Scientist: The target is citrate lyase holo-[acyl-carrier protein] synthase from Enterococcus rivorum, or possibly one domain of it: MSKLNLNGEAVHLAEMLNARDNRAILQRKLLESAADSTLLSVTMNIPGSVKTTREIKTIFLKMIEEVEKILAEAEVVSKTYQDLKTGPECFLLVKKNSIELKKRMIQLEEIHPYGRLMDLDVLYIADEQLHSISRTDLGFELRSCLICKNNAKICARMARHNIDELIQATYQIIQKGKTI

The starting design is a 66-residue minibinder: QSFIERVMRHSRENADFFDEDDEDFDYDFSDSEFKQFVAELRQIEPISDEELRAIKRMYLLFLYGV

The two are predicted to dock like this:
Amino acid sequence: MSKLNLNGEAVHLAEMLNARDNRAILQRKLLESAADSTLLSVTMNIPGSVKTTREIKTIFLKMIEEVEKILAEAEVVSKTYQDLKTGPECFLLVKKNSIELKKRMIQLEEIHPYGRLMDLDVLYIADEQLHSISRTDLGFELRSCLICKNNAKICARMARHNIDELIQATYQIIQKGKTI
Amino acid sequence: QSFIERVMRHSRENADFFDEDDEDFDYDFSDSEFKQFVAELRQIEPISDEELRAIKRMYLLFLYGV
């Protein structure tokens, strides 16, 4: 068993879909609570059925600190952290242009050693509908696989790497980031 | 909303990424955990081929961490 699984509990697809639905409800509620705000919704991209461990939570919180440094000059209206067995989640409601925020978040995902494990989603409400800013809307490529340069979802469909290889790649990212 | 309805909704939200005409998955869905999960769902209601495809799509996204 890899060190990534220490004290971790496996979850099932049903639990993950429930977590995604609850997340969408919370995202809408937060955006409705503060007019003209942008929501940064932070989750992680972790392969396998174990989505959180003590080490993964430590990494997540370190990345929230990096996000807060980037947001130092912006008004943060609220911060909500959830320590779920389906993975840590954090929601930052900010007074900042959503496109500018998304560009900064893409840079963090691409530059920081832990950035590839992060999903930094930028949401806003327009015309009473919840919107997400995609990488392709801004001319960026989609997220790459942890192992290769191919699109991560295409690698999953094509099963180009088995799950154990992806778990090992996650472990390597974690170990590499410890030298910072 | 039933679990299958939730799967179908989530699958549609990811449809642009998974081409509707792309019926093939190279992943081997014969693993015991997936088989048991589908068998349990079939005890509740029949699962169409379209619904099974959506379940497979969402299972892969879950397992691959995407």
């Amino acid at each position: 068993m890899s060190k990534l699984n220490l004290n971790g509990e496996a979850v099932h697809l049903a639990e993950m879909l429930n977590a995604r639905d609850n997340r969408a409800i919370l995202q809408r509620k937060l955006l409705e609570s503060a007019a003209d705000s942008t929501l940064l919704s932070v989750t992680m991209n972790i392969p396998g059925s174990v989505k959180t461990t003590r080490e993964i939570k430590t990494i997540f919180l370190k990345m929230i600190e990096e996000v807060e440094k980037i947001l130092a000059e912006a008004e943060v209206v609220s911060k909500t952290y959830q320590d779920l067995k389906t993975g840590p989640e954090c929601f930052l409601l900010v007074k900042k242009n959503s496109i500018e925020l998304k560009k900064r978040m893409i840079q963090l995902e691409e530059i920081h050693p832990y950035g590839r494990l992060m999903d930094l989603d930028v949401l806003y409400i327009a015309d009473e509908q919840l919107h997400s800013i995609s990488r392709t809307d801004l001319g960026f490529e989609l997220r790459s696989c942890l192992i290769c340069k191919n699109n991560a979802k295409i690698c999953a469909r094509m099963a180009r790497h088995n799950i154990d290889e992806l778990i090992q790649a996650t472990y390597q990212i974690i170990q590499k980031g410890k030298t910072i | 909303q039933s679990f299958i309805e939730r799967v179908m909704r989530h699958s549609r939200e990811n449809a642009d990424f998974f081409d509707e005409d792309d019926e093939d998955f190279d992943y081997d869905f014969s693993d015991s955990e997936f088989k048991q999960f589908v068998a349990e769902l079939r005890q509740i209601e029949p699962i169409s081929d379209e619904e099974l495809r959506a379940i497979k799509r969402m299972y892969l996204l879950f397992l691959y961490g995407v």

Where does it sit?

Colleague: Its first helix lies against the target's Ala14, Leu17, Arg20 and Asp21. A long loop passes the target's Lys153 and Arg157 to Ala159, while the third helix and tail reach target residues around Leu13, Gly48 and Ile163. Every structure and binding effect we discuss is computed, and none is measured.

Scientist: Each round alters the working design, the best binder so far. We begin with arginine in place of Tyr27, which rests on the target's Ala159, and glutamine in place of Leu60, which grazes its Ala156 and Arg157.

Colleague: The predicted effect is neutral, so neither is kept. Arg27 has no lasting contact, while Gln60 hydrogen-bonds to the backbone of the target's Ala156 and Arg157. Loss and gain may cancel.

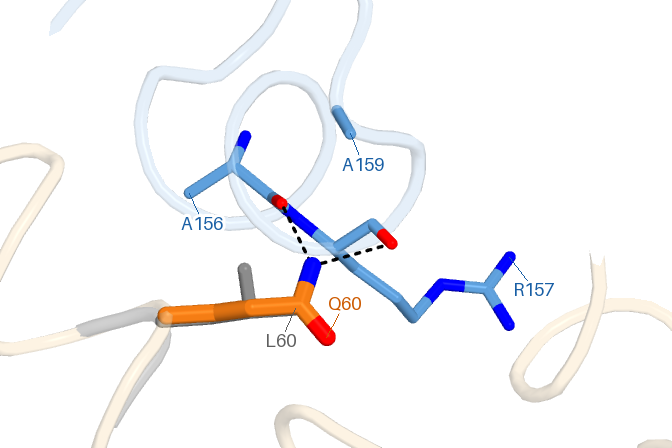
Glutamine in place of Leu60 near the target's Ala156, Arg157 and Ala159, with the old side chain gray, the new one orange and target residues blue. Here and below, any dashes link polar atoms that lie close in one sampled model; the discussion ignores those that don't recur across predictions.

Scientist: What about alanine in place of Arg6, which forms a salt bridge with the target's Asp21?

Colleague: It ranks about the same and is set aside. Ala6 only brushes the target's Leu17. The bridge seems dispensable, perhaps because the binder's Arg9 and His10 also engage that aspartate.

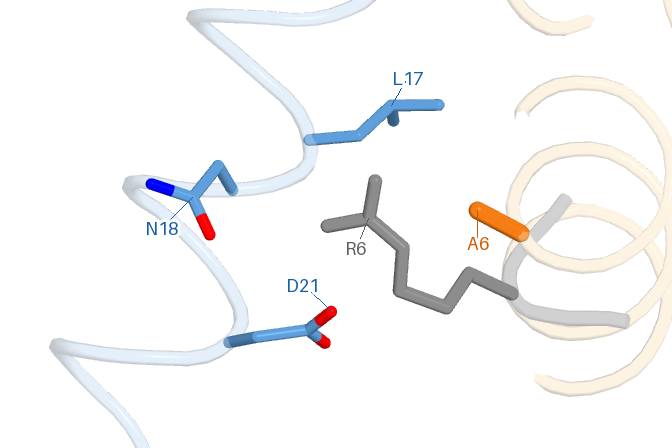
Alanine in place of Arg6, with the target's Leu17, Asn18 and Asp21.

Scientist: And proline in place of Gly65, which skims the target's Asn45 to Pro47 and Lys51?

Colleague: Predicted binding is essentially unchanged, so glycine stays. Pro65 nestles against the target's Asn45, Pro47 and Leu146, and its backbone hydrogen-bonds to Arg116. The ring fits, apparently without benefit.

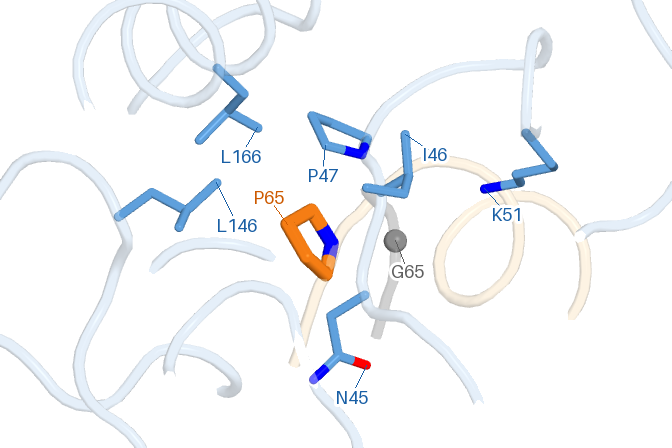
Proline in place of Gly65, with target residues including Asn45, Pro47 and Leu146.

Scientist: Suppose proline in place of Gly65 comes with arginine in place of Gln36, which has no stable target contact.

Colleague: Again the ranking holds, and neither is adopted. The proline packs as before, without the hydrogen bond, and Arg36 finds no partner, which probably makes it a bystander.

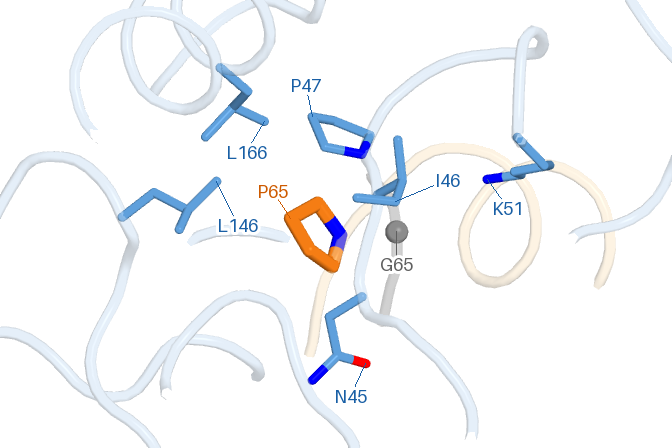
Proline in place of Gly65 beside the target's Asn45, Pro47 and Leu146.

Scientist: Next come threonine in place of Arg6, the partner of the target's Asp21, and phenylalanine in place of Tyr59, at the edge of its Leu13.

Colleague: The predicted effect is neutral, and we keep neither. Thr6 trades the salt bridge for packing on the target's Leu17, and Phe59 remains peripheral. Both positions look tolerant.

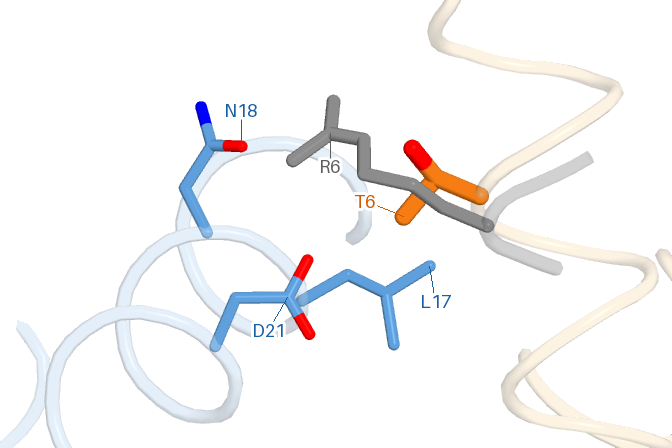
Threonine in place of Arg6, with the target's Leu17, Asn18 and Asp21.

Scientist: How about serine in place of His10 and aspartate in place of Asn14? The histidine lies on the target's Leu17 and Arg20 and hydrogen-bonds to Asp21. The asparagine just reaches its Arg20 and Lys153.

Colleague: That is a poorer predicted binder, and it is dropped. Asp14 gains salt bridges to the target's Arg20 and Lys153, but little Ser10 loses the hydrogen bond and most of the packing. Exposed charge pairs may not repay that loss, though the replacements can't be judged separately.

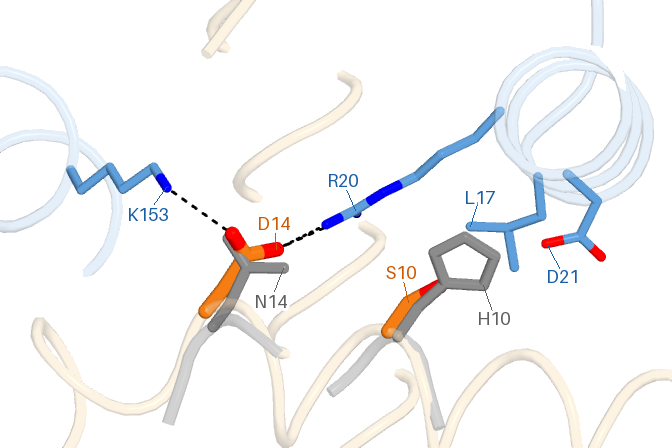
Serine in place of His10 and aspartate in place of Asn14, with the target's Leu17, Arg20, Asp21 and Lys153.

Scientist: Then glutamate in place of Asp26, which leans on the target's Met158 and shares a backbone hydrogen bond with Arg157?

Colleague: It ranks level with the working design, which stays. Glu26 holds no steady contact, so the old ones probably contribute little.

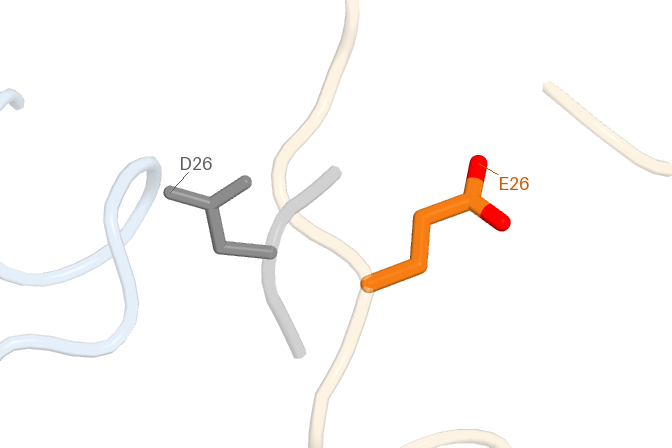
Glutamate in place of Asp26, with the old binder overlaid on the new pose and no target residue near enough to draw.

Scientist: And alanine in place of Val66, which sits against the target's Ala152 and Lys153?

Colleague: Predicted binding is about as strong, and valine remains. Ala66 only grazes the target's Arg20 and Asn45, suggesting that the terminal side chain is no anchor.

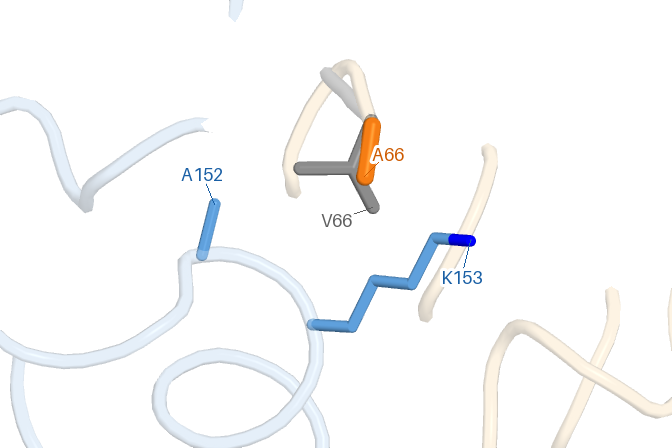
Alanine in place of Val66, with the target's Ala152 and Lys153.

Scientist: What does tyrosine in place of Asp24 do? The aspartate hardly reaches the target's Arg157.

Colleague: The predicted effect is neutral, so it isn't kept. An aromatic ring can stack on arginine, but this one stays just as marginal.

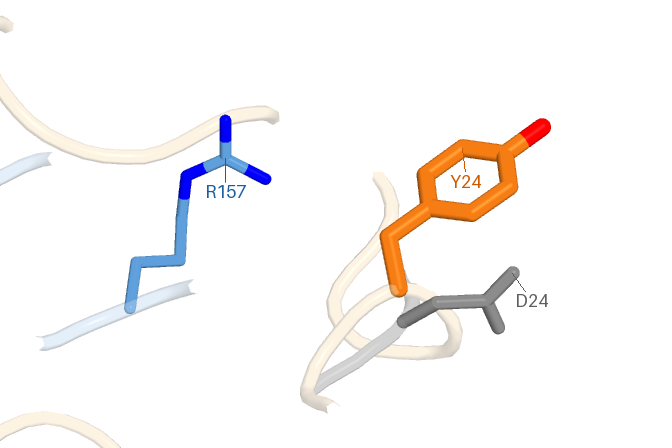
Tyrosine in place of Asp24 near the target's Arg157.

Scientist: Consider valine in place of Phe37, which packs against the target's Leu13, with glutamate in place of Tyr59, which brushes it.

Colleague: The pair ranks about the same and is left behind. Val37 loses contact, Glu59 stays peripheral, and the binder's Glu33 hydrogen-bonds to the target's His12. Other binder residues may cover that leucine well enough.

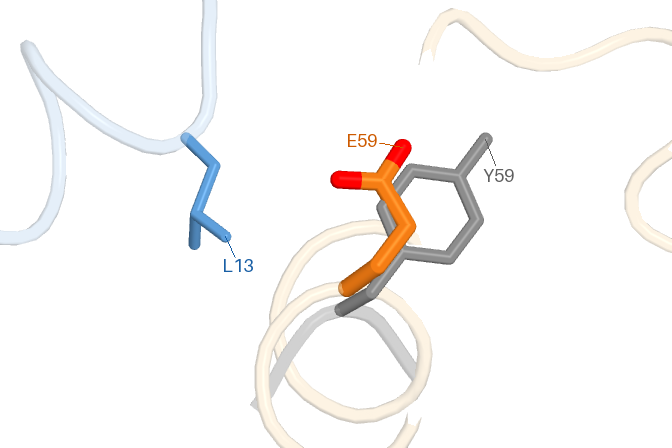
Glutamate in place of Tyr59 near the target's Leu13.

Scientist: And tryptophan in place of Phe3, which rests on the target's Ala14 and Leu17?

Colleague: It is an equivalent predicted binder, so the starting design stands. Trp3 extends to the target's Asn18, but the binder's Val7 slips off Leu17, possibly an even trade.

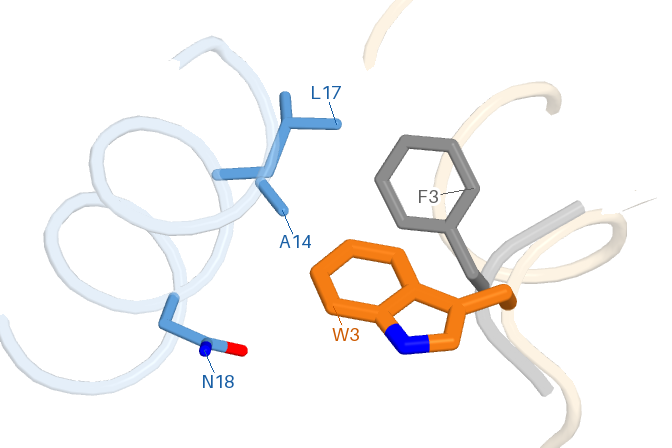
Tryptophan in place of Phe3, with the target's Ala14, Leu17 and Asn18.

Scientist: Now asparagine in place of Phe62. That ring contacts the target's Val11, His12, Leu13, Met16, Ser49 and Lys51, and its backbone hydrogen-bonds to the lysine.

Colleague: Predicted binding is stronger, and this becomes the working design. Asn62 keeps the backbone bond and the packing on the target's Leu13 and Met16, and adds a side-chain hydrogen bond to Lys51. The binder's loop also adjusts, with Phe25 on the target's Arg157 and Tyr27 bonded to its backbone. A compact amide may suit this partly polar spot better than a ring.

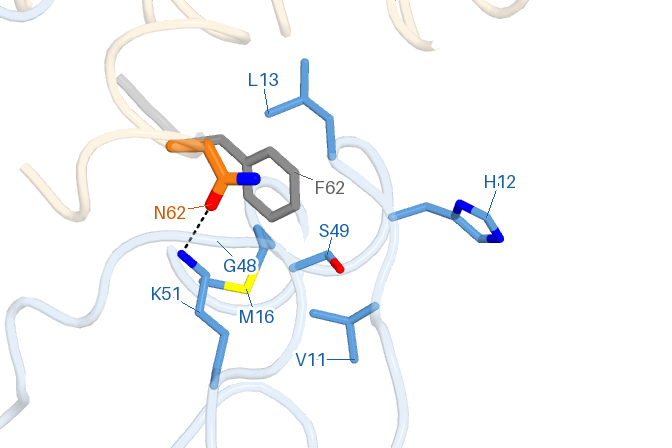
Asparagine in place of Phe62, with target residues including Leu13, Met16 and Lys51.

Scientist: From there, take serine in place of Asp22 and arginine in place of Tyr59. The old residues only skim the target's Arg157 and Leu13, respectively.

Colleague: The predicted effect is negative, so both go. Ser22 is out of contact and Arg59 stays marginal, which explains little. The binder's Tyr27 and Phe29 lose contacts along the target's Arg157 to Ala159, so the cost may be indirect.

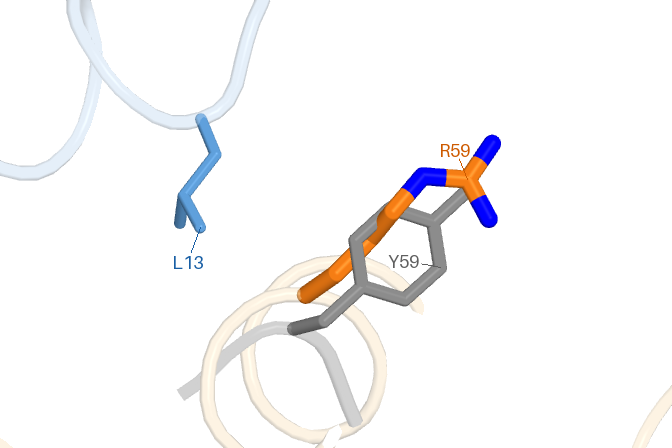
Arginine in place of Tyr59 near the target's Leu13.

Scientist: What about histidine in place of Arg9, which salt-bridges to the target's Asp21, and phenylalanine in place of Asp24, now lying on its Met158?

Colleague: That ranks far lower and is discarded. Neither new residue holds on to the target, and the binder's Phe25 and Tyr27 lose contacts with the target's Arg157. Tyrosine at binder position 24 was tolerated, which casts suspicion on losing Arg9, but that was before Asn62, so either could be responsible.

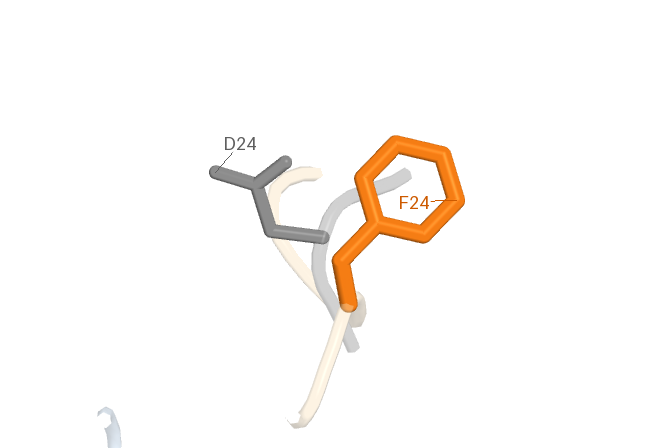
Phenylalanine in place of Asp24, with the old binder overlaid on the new pose and no target residue within drawing range.

Scientist: Next are lysine in place of Arg6, now on the target's Leu17 and Asp21, and phenylalanine in place of Leu63, which touches its Ile163 and shares a backbone hydrogen bond with Gly48.

Colleague: This is a better predicted binder, and both join Asn62 in the working design. Lys6 stays on the target's Leu17 and hydrogen-bonds to Asn18. Phe63 keeps the backbone bond and spreads over the target's Leu13, Met16, Gly48, Ser49 and Lys51, much of the surface Phe62 once covered. Binder position 6 has seemed indifferent, so the ring is the likelier cause, though the pairing leaves that open.

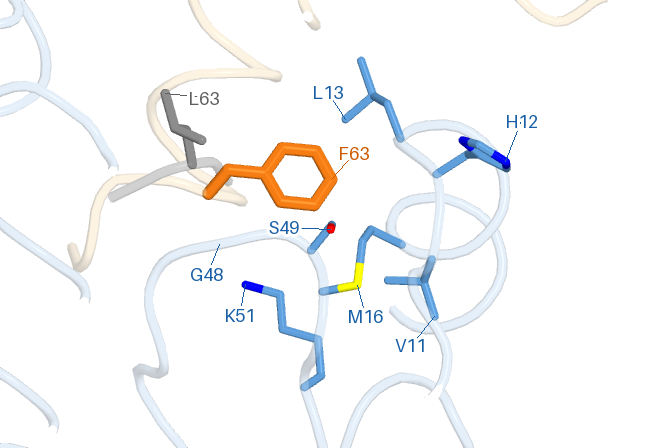
Phenylalanine in place of Leu63, with target residues including Leu13, Met16, Gly48, Ser49 and Lys51.

Scientist: And glutamine in place of Asp16, which pairs with the target's Lys153, plus histidine in place of Tyr64, which lies against its Asn162, Ile163 and Leu166?

Colleague: Predicted binding is weaker, so neither stays. Uncharged Gln16 loses the salt bridge, the smaller His64 no longer reaches the target's Asn162, and the binder's Tyr27 loses its backbone partners. Any of these could matter.

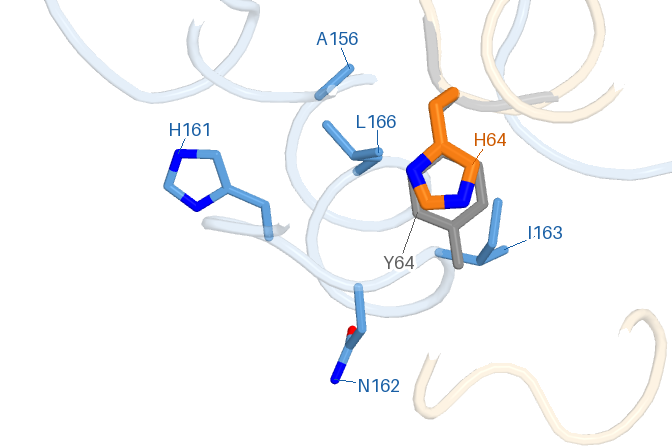
Histidine in place of Tyr64, with target residues including Asn162, Ile163 and Leu166.

Scientist: What of arginine in place of Phe63, the ring over the target's Leu13, Met16 and nearby loop?

Colleague: It ranks lower, and phenylalanine is retained. Arg63 keeps the backbone bond to the target's Gly48 but packs on Ile163 instead. A charged side chain probably suits the largely nonpolar patch beside the target's Lys51 less well than the ring does.

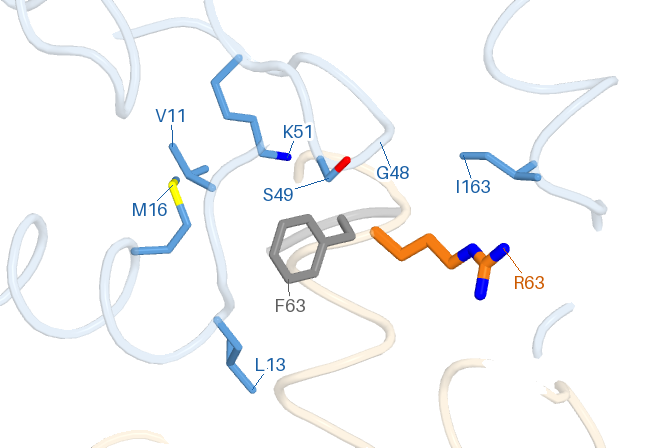
Arginine in place of Phe63, with target residues including Leu13, Met16, Gly48, Lys51 and Ile163.

Scientist: Then glutamate in place of Asp19, which grazes the target's Arg157, and aspartate in place of Ser30, which has no lasting contact?

Colleague: The predicted effect is neutral, and neither is taken up. Neither new side chain engages the target, which is probably why.

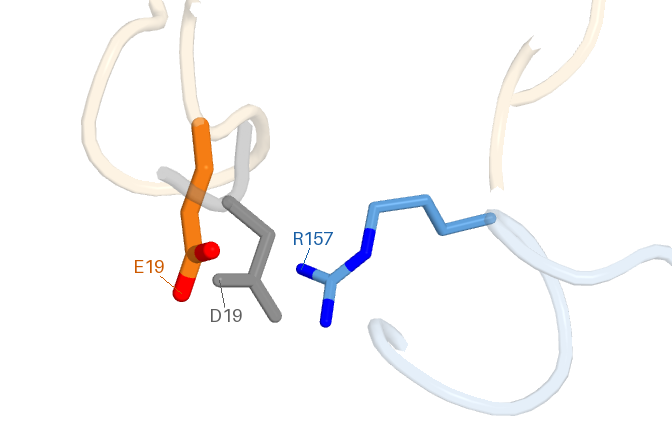
Glutamate in place of Asp19 near the target's Arg157.

Scientist: Which design is best overall?

Colleague: The one carrying Lys6, Asn62 and Phe63, a far better predicted binder than the start, with a confidently modelled interface: QSFIEKVMRHSRENADFFDEDDEDFDYDFSDSEFKQFVAELRQIEPISDEELRAIKRMYLLNFYGV

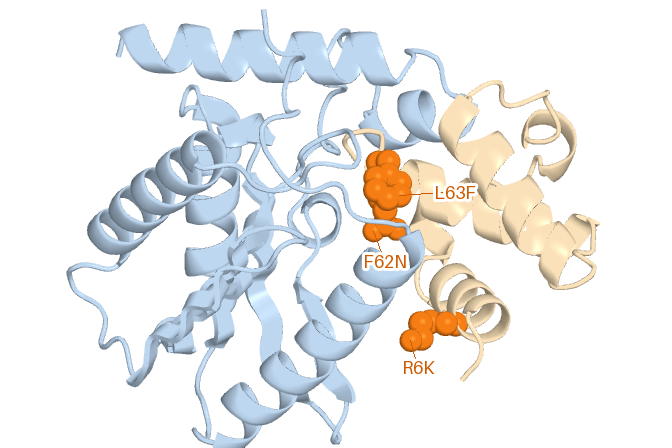
The final complex, with the target pale blue, the binder pale orange and side chains that differ from the start as orange spheres.

Scientist: So what does this target want from a binder?

Colleague: The predictions favor a compact polar residue at binder position 62 and an aromatic ring at 63, together covering the target's Leu13 and Met16, with backbone hydrogen bonds to its Lys51 and Gly48. Less certainly, since the evidence comes from paired replacements, they favor Arg9 and His10 facing the target's Asp21, Asp16 facing its Lys153, and Tyr64 against its Ile163 and Leu166. Binder positions 3, 6, 65 and 66 tolerate the alternatives tried, and extra contacts alone bring no assured gain. The predictions disfavor arginine at 63 and, more tentatively, replacements that loosen the hold of the binder's Tyr27 on the target's Arg157 to Ala159.